The binder covers a patch of an NlpC/P60 domain-containing protein from Burkholderiales, formed by the N-terminal segment, its short helix, and strands, loops and helical turns from the C-terminal part of the chain. All structures and effects on binding described here are computed, not measured.

Target: MSVDIRKLDALVGRAHGPQYDCADLAMDAARELFGREIVLPSARPRPQGTRSQATALLRAMGELARPVAEPQDGDLVLMALKGCEIAGHVGTWLHVNYSPHVLHTSLAMGYAGLTRLDELPRYGIRVEGFYRWID

Starting design: MKEEDIFVRQLFARELPPPKPDDKHVYYEFTLHADGYDKDDKRLLPPREYIIRVLAPKDKSKAEVFKEARKRLIKIVLEEVEEEEQ

Structure prediction before any mutation:
Amino acid sequence: MSVDIRKLDALVGRAHGPQYDCADLAMDAARELFGREIVLPSARPRPQGTRSQATALLRAMGELARPVAEPQDGDLVLMALKGCEIAGHVGTWLHVNYSPHVLHTSLAMGYAGLTRLDELPRYGIRVEGFYRWID
Amino acid sequence: MKEEDIFVRQLFARELPPPKPDDKHVYYEFTLHADGYDKDDKRLLPPREYIIRVLAPKDKSKAEVFKEARKRLIKIVLEEVEEEEQ
Repeated sequence: MSVDIRKLDALVGRAHGPQYDCADLAMDAARELFGREIVLPSARPRPQGTRSQATALLRAMGELARPVAEPQDGDLVLMALKGCEIAGHVGTWLHVNYSPHVLHTSLAMGYAGLTRLDELPRYGIRVEGFYRWID
Repeated sequence: MKEEDIFVRQLFARELPPPKPDDKHVYYEFTLHADGYDKDDKRLLPPREYIIRVLAPKDKSKAEVFKEARKRLIKIVLEEVEEEEQ
């Protein structure tokens, strides 16, 4: 395992809320686990409605990252949450215990956690793609 | 094995009806895996699946309830390891 498990453990369990969403966690993960400062839309006030937030995230991903077919530790995972027609959810790809996971948080989940990629369908979450930072 | 060596993954979480009718509490079920590695990446435990159920006041955040479930799981894992070493 290349990721510092104690730093990862410090991210798990952080509360989701008006001041801390999936983009905030992704930025914290990039900084704390990989030493990278990245910018995603976590602006205050937030974009109105789920569709507006998803649109802002998708635009930021297209400007800041490139799609990759084979993800690596620290790559972004773009997802569509249950009941959402567009992908407005982001997490951080991590190979933990020889299995791919996503570190993410959402309103429905309520906190930051690790979910195995093959368990995401149990939450109604669809993976839309993987992205790597271009700087 | 130390508490800090235990790594918890969430597989699934859901809200259940409380065991007794109760409009002041929420009953959560967490399906979690726990495994462990030491600082040298030596495997201390294979992944094991656990189901942790927590009855919590409605005003308690999901994050607080998850932290309680995680704490209970870590305690269970440490107790199991001590028993196996005996």

The starting design, an 86-residue minibinder, has no reliably predicted placement on the target. Each round mutates the best binder so far, called the reference, and mutations carry forward only if they improve on it.

## Round 1

With Arg43→Gly in a loop and Phe66→His in the helix, the binder is predicted to underperform the reference. Both remove bulk, but neither design docks convincingly, so contacts offer no explanation.

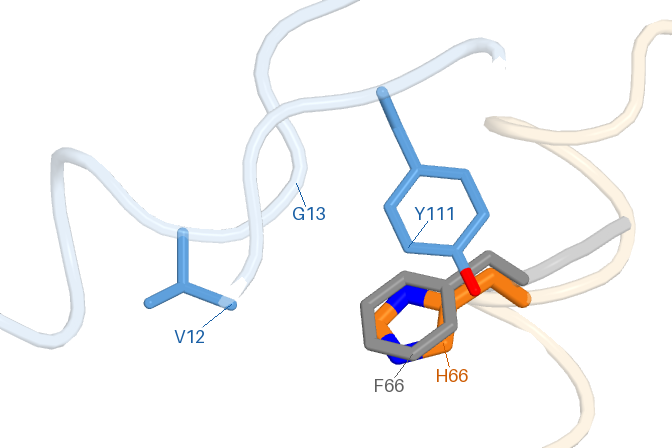
Phe66→His near target Val12, Gly13 and Tyr111, with the old side chain gray, the new one orange and target residues blue. Here and below, any dashes link polar atoms that lie close in one sampled model; the discussion ignores those that don't recur across predictions.

## Round 2

For His33→Asn in the third strand and Lys39→Phe in a loop, predicted binding worsens. Trading a positive charge for an aromatic ring leaves the placement unresolved.

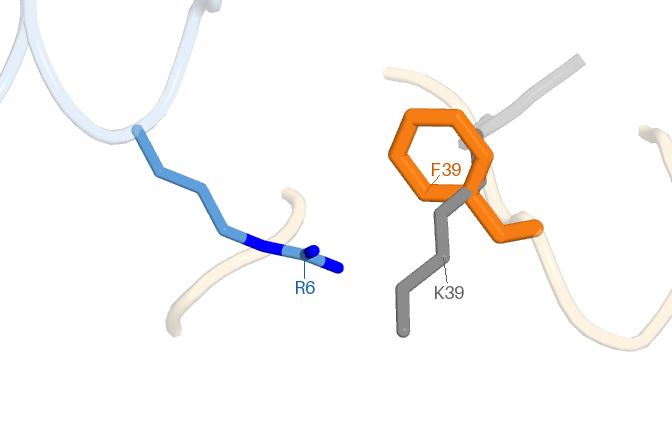
Lys39→Phe with target Arg6.

## Round 3

Relative to the reference, Phe7→Tyr in the first strand, with Ala63→Thr and Arg70→Tyr in the helix, makes the predicted interaction weaker. Each adds a hydroxyl group, but no dependable interface emerges.

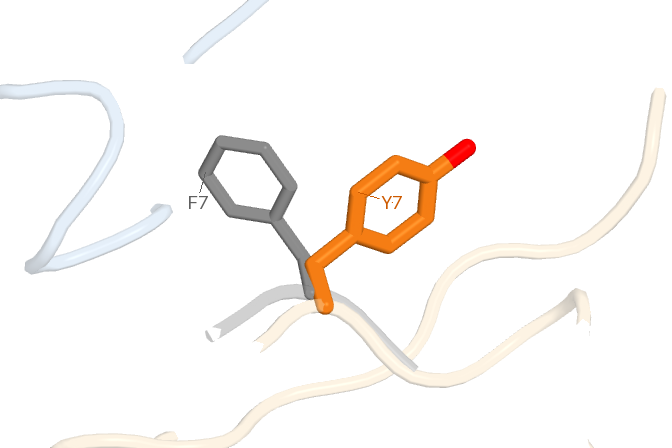
Phe7→Tyr, with the old binder laid onto the new pose and no target residue close enough to draw.

## Round 4

As long as Leu11→Tyr, Arg43→Asp and Ala63→Val are included, the binder is expected to trail the reference. Two larger side chains and a loop charge reversal again yield no trustworthy pose.

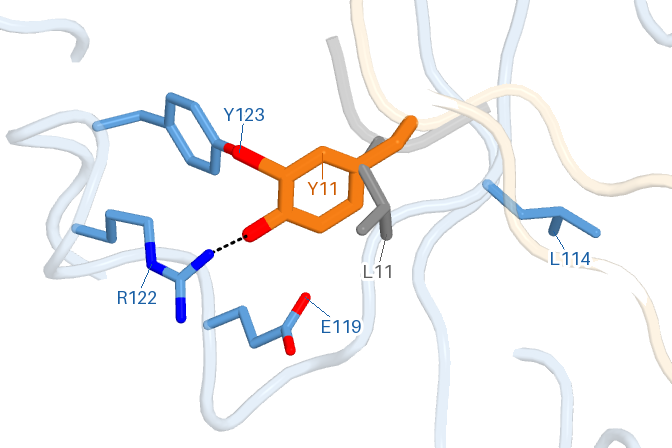
Leu11→Tyr with target Leu114, Glu119, Arg122 and Tyr123, the old binder laid onto the new pose.

## Round 5

When Ala63→Val accompanies the loop mutations Ala13→Pro and Asp41→Ser, modelled binding worsens. Docking remains uncertain, and the starting design stays the reference.

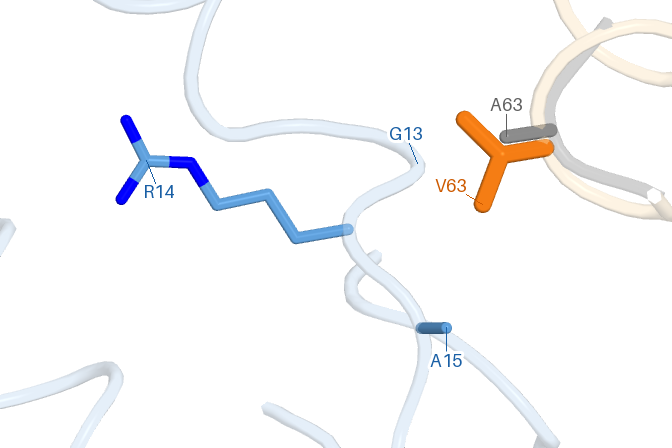
Ala63→Val with target Gly13, Arg14 and Ala15, the old binder laid onto the new pose.

## Round 6

The loop mutations Pro18→Leu, Asp41→Asn and Arg43→Trp make the predicted interaction stronger, and this design becomes the reference. A defined pose appears. Binder Asn41 hydrogen-bonds to the backbone of target Val3 and Ile5 and rests against Ile5, while binder Trp43 lies on target Asn97. Leu18 makes no lasting contact. An amide can donate hydrogen bonds that a carboxylate cannot, which may suit this exposed backbone, although no mutation is tested alone.

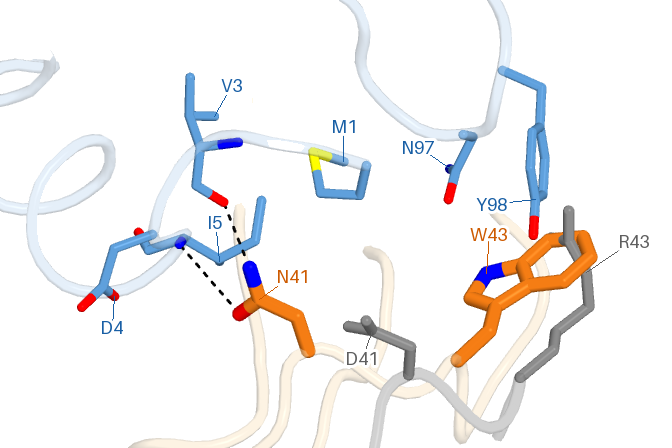
Asp41→Asn and Arg43→Trp with target Met1, Val3, Asp4, Ile5, Asn97 and Tyr98.

## Round 7

Carrying Phe12→Ser and Ala13→Gly, the binder is predicted to fall behind the reference. Its Phe12 packs against target Arg122 and Tyr123, whereas serine only grazes Tyr123. Glycine gives up alanine's faint contacts with target Tyr111 and Tyr123. The loop probably loses useful nonpolar surface.

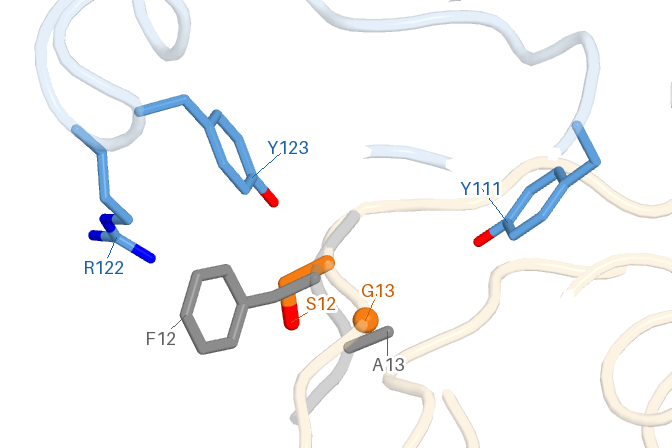
Phe12→Ser and Ala13→Gly with target Tyr111, Arg122 and Tyr123.

## Round 8

With Glu4→Ile and Phe66→Gly, computed binding worsens sharply. The pose is no longer reliable. In the reference, binder Glu4 only brushes target Arg6, but Phe66 covers target Val12, Gly13 and Tyr111. Losing that ring, and placing flexible glycine in a helix, is the likelier cause.

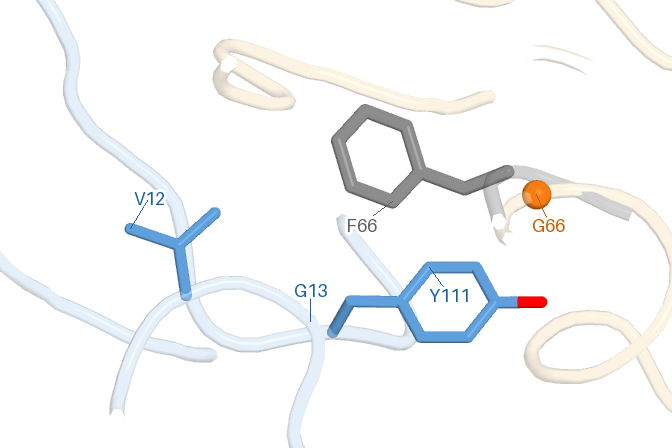
Phe66→Gly with target Val12, Gly13 and Tyr111.

## Round 9

Relative to the reference, Phe7→Met and Phe12→Trp weaken the predicted interaction. Binder Phe7 contacts target Ile5, Leu8, Asp9, Val12, Val96 and Leu114; methionine retains only Ile5, Leu8 and Val96, suggesting that it fills this largely hydrophobic patch less well. Binder Trp12 keeps target Tyr123 but loses Arg122, while Trp43 gains target Tyr98.

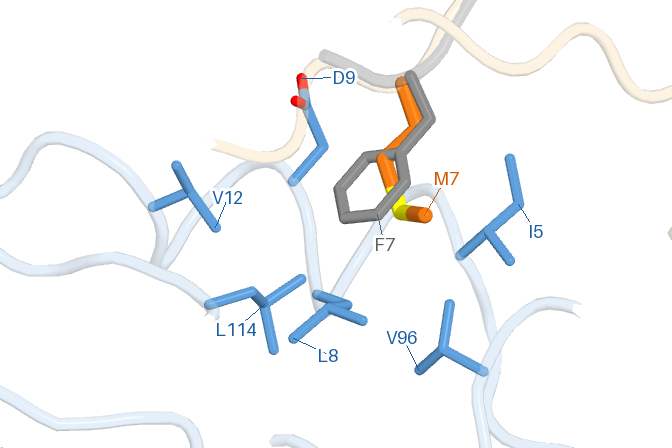
Phe7→Met with target Ile5, Leu8, Asp9, Val12, Val96 and Leu114.

## Round 10

As long as Leu11→Met and Tyr37→Ser are present, the binder is expected to underperform the reference. Its Tyr37 packs against target Met1 and Ile5 and bonds through its backbone to Arg6; serine holds none of these, and neighboring Asp38 also loses its hydrogen bond to Arg6. Binder Met11 lacks leucine's backbone bond to target Tyr123. Both loops appear to loosen.

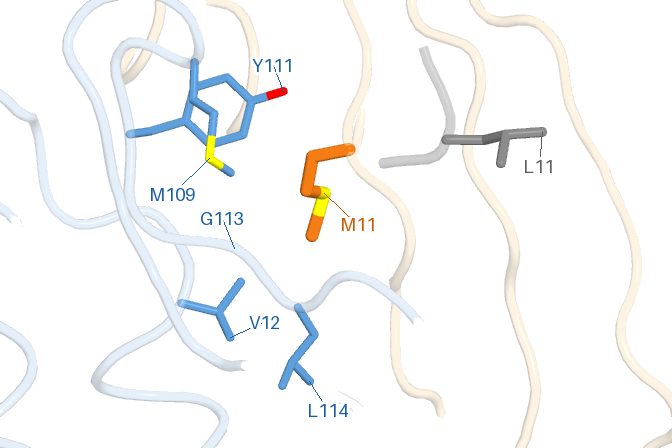
Leu11→Met with target Val12, Met109, Tyr111, Gly113 and Leu114, the old binder laid onto the new pose.

## Round 11

For Tyr37→Asn and Lys62→Ala, predicted binding worsens greatly. No credible pose survives. Besides removing the ring at binder position 37, the pair deletes a lysine that hydrogen-bonds to the backbone of target Ala108 and lies along Tyr111. Two separate anchors are probably lost at once.

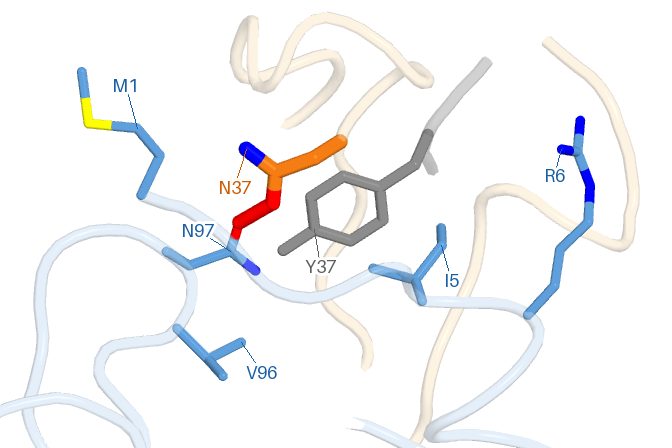
Tyr37→Asn with target Met1, Ile5, Arg6, Val96 and Asn97.

## Round 12

Lys62→Asp and Ala63→Ile make the modelled interaction far weaker. Placement again becomes uncertain. Aspartate cannot replace lysine as a hydrogen-bond donor to target Ala108, and isoleucine may crowd target Ala15, against which the binder's alanine sits.

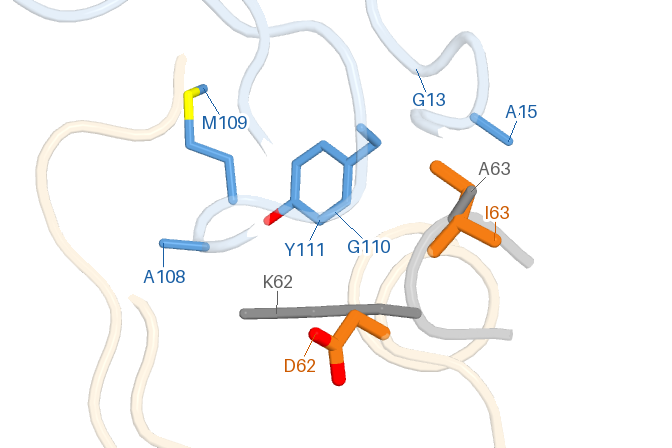
Lys62→Asp and Ala63→Ile with target Gly13, Ala15 and Ala108 through Tyr111.

## Round 13

With Leu11→Ile and Lys62→Met, the binder is predicted to trail the reference. Its Met62 lies against target Gly110 and Tyr111 but cannot bond to Ala108, suggesting that a long chain only partly replaces lysine. Binder Ile11 touches target Glu119, and the backbone bond to Tyr123 passes to binder Ala13. Asn41 also loses its bond to target Ile5.

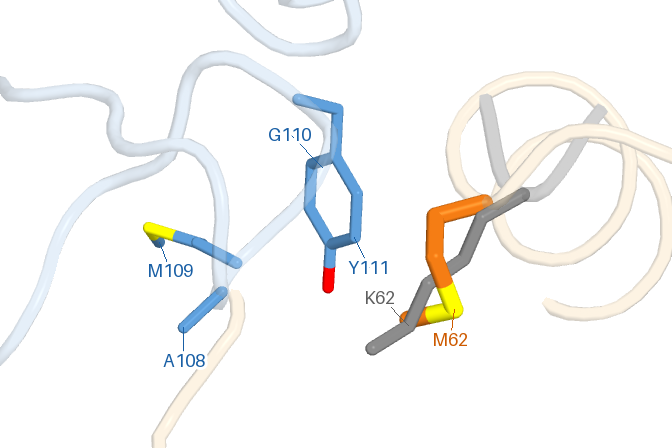
Lys62→Met with target Ala108, Met109, Gly110 and Tyr111.

## Round 14

With Arg9→Ile and Leu11→Ser, predicted binding improves greatly, and both enter the reference. Binder position 9, in the first strand, moves from target Leu114 to Val96, plausibly a better setting for a nonpolar side chain than a charged one. Ser11 exchanges leucine's backbone bond to target Tyr123 for a hydrogen bond and packing with Tyr111.

The neighbors shift too. Binder Gln10 gains target Thr115 and the Arg116 backbone, while Phe7 leaves target Leu8, Val96 and Leu114 for Arg6. The gain may reflect resettling of the whole segment.

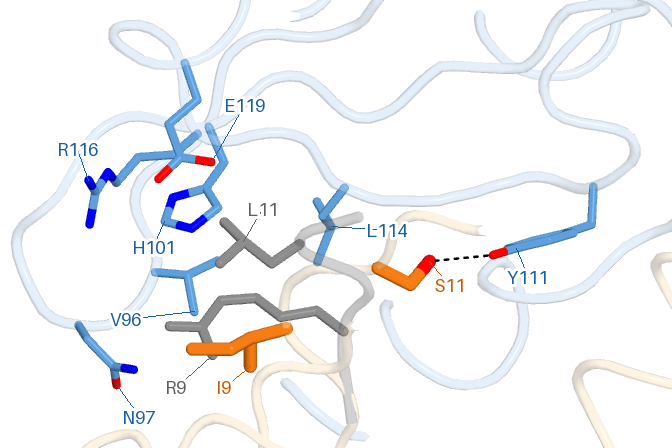
Arg9→Ile and Leu11→Ser with target Val96, Asn97, His101, Tyr111, Leu114, Arg116 and Glu119.

## Round 15

Relative to the reference, Phe12→Gly, Ala34→Gly and Glu79→Lys make the predicted interaction much weaker. Glycine at binder position 12 scarcely reaches target Tyr123, on which phenylalanine rests, and binder Gln10 swings from target Thr115 and Arg116 to Tyr111. Positions 34 and 79, in the third strand and the helix, make no steady contact either way but could affect the fold.

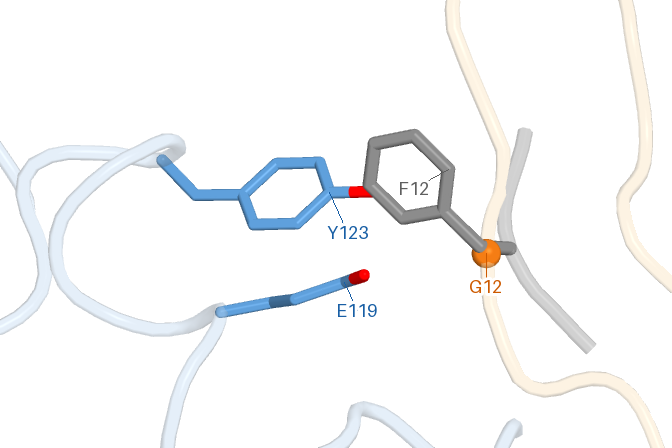
Phe12→Gly with target Glu119 and Tyr123, the old binder laid onto the new pose.

## Round 16

As long as Phe7→Tyr and Phe66→Leu are included, the binder is expected to fall far behind the reference. These conservative changes leave no reliable pose. The added hydroxyl may fit poorly where binder Phe7 meets target Ile5, Arg6 and Asp9, and leucine may not reproduce the flat ring over target Val12, Gly13 and Tyr111.

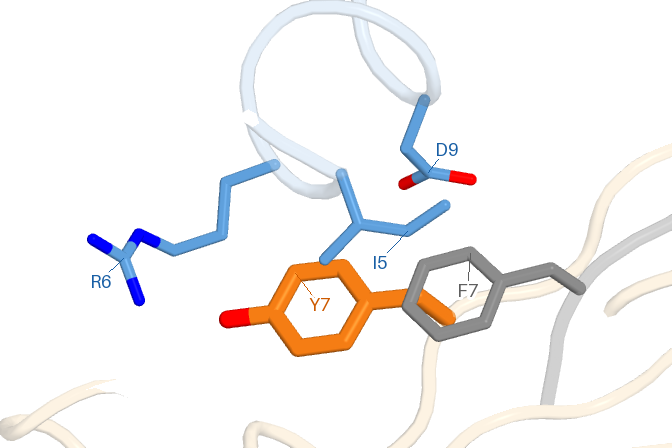
Phe7→Tyr with target Ile5, Arg6 and Asp9.

## Round 17

For Ile9→Tyr and Gln10→Asp, computed binding improves, and both are kept. Binder Tyr9 extends beyond target Val96 to Val12 and Leu114. Asp10 gives up glutamine's contacts with target Thr115, Arg116 and Glu119, takes over Tyr111 from binder Ser11, and pairs backbone to backbone with target Leu114. Binder Phe7 leaves target Arg6 and regains Leu8, Val12 and Leu114. Fuller hydrophobic coverage and strand-like pairing may together explain the gain.

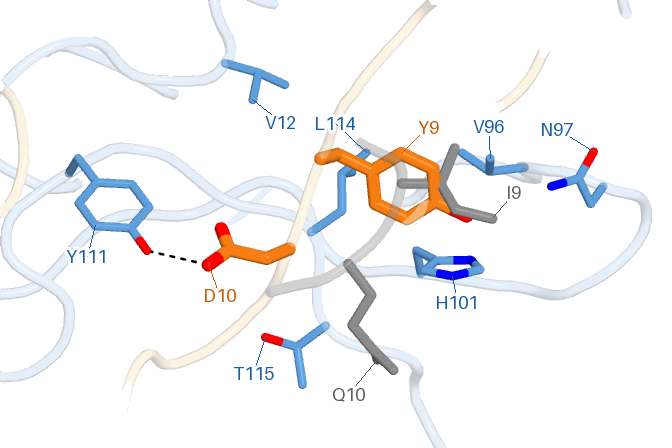
Ile9→Tyr and Gln10→Asp with target Val12, Val96, Asn97, His101, Tyr111, Leu114 and Thr115.

## What the predictions favor

The round 17 design is the best overall, with a confidently modelled interface and far better predicted binding than the start. It carries Arg9→Tyr, Gln10→Asp, Leu11→Ser, Pro18→Leu, Asp41→Asn and Arg43→Trp.

Final design: MKEEDIFVYDSFARELPLPKPDDKHVYYEFTLHADGYDKDNKWLLPPREYIIRVLAPKDKSKAEVFKEARKRLIKIVLEEVEEEEQ

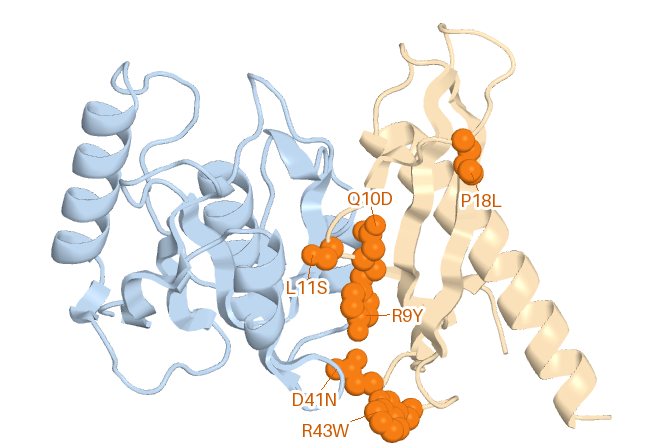
The whole final complex, target pale blue and binder pale orange, with side chains that differ from the start as orange spheres.

Every round combines mutations, so preferences at single positions are inferences. The predictions favor aromatic cover of the target's hydrophobic surface: binder Phe7 and Tyr9 over the patch around Val12 and Leu114, Phe12 against Met109, Tyr123 and Ile125, and Phe66 over Val12, Gly13 and Tyr111. Binder Tyr37 and Trp43 add cover at target Ile5 and Tyr98, respectively.

Polar groups are favored where they find partners: binder Asp10 and Ser11 at target Tyr111 and Thr115, Asn41 at the N-terminal backbone, and Lys62 at the Ala108 backbone. Binder Asp5 and Arg70 form salt bridges with target Arg6 and Asp9, respectively, though neither is varied in a docked design.

The predictions argue against replacing binder Phe7, Phe12 or Phe66, even with similar residues, and against shrinking Tyr37, removing the amine of Lys62 or enlarging Ala63.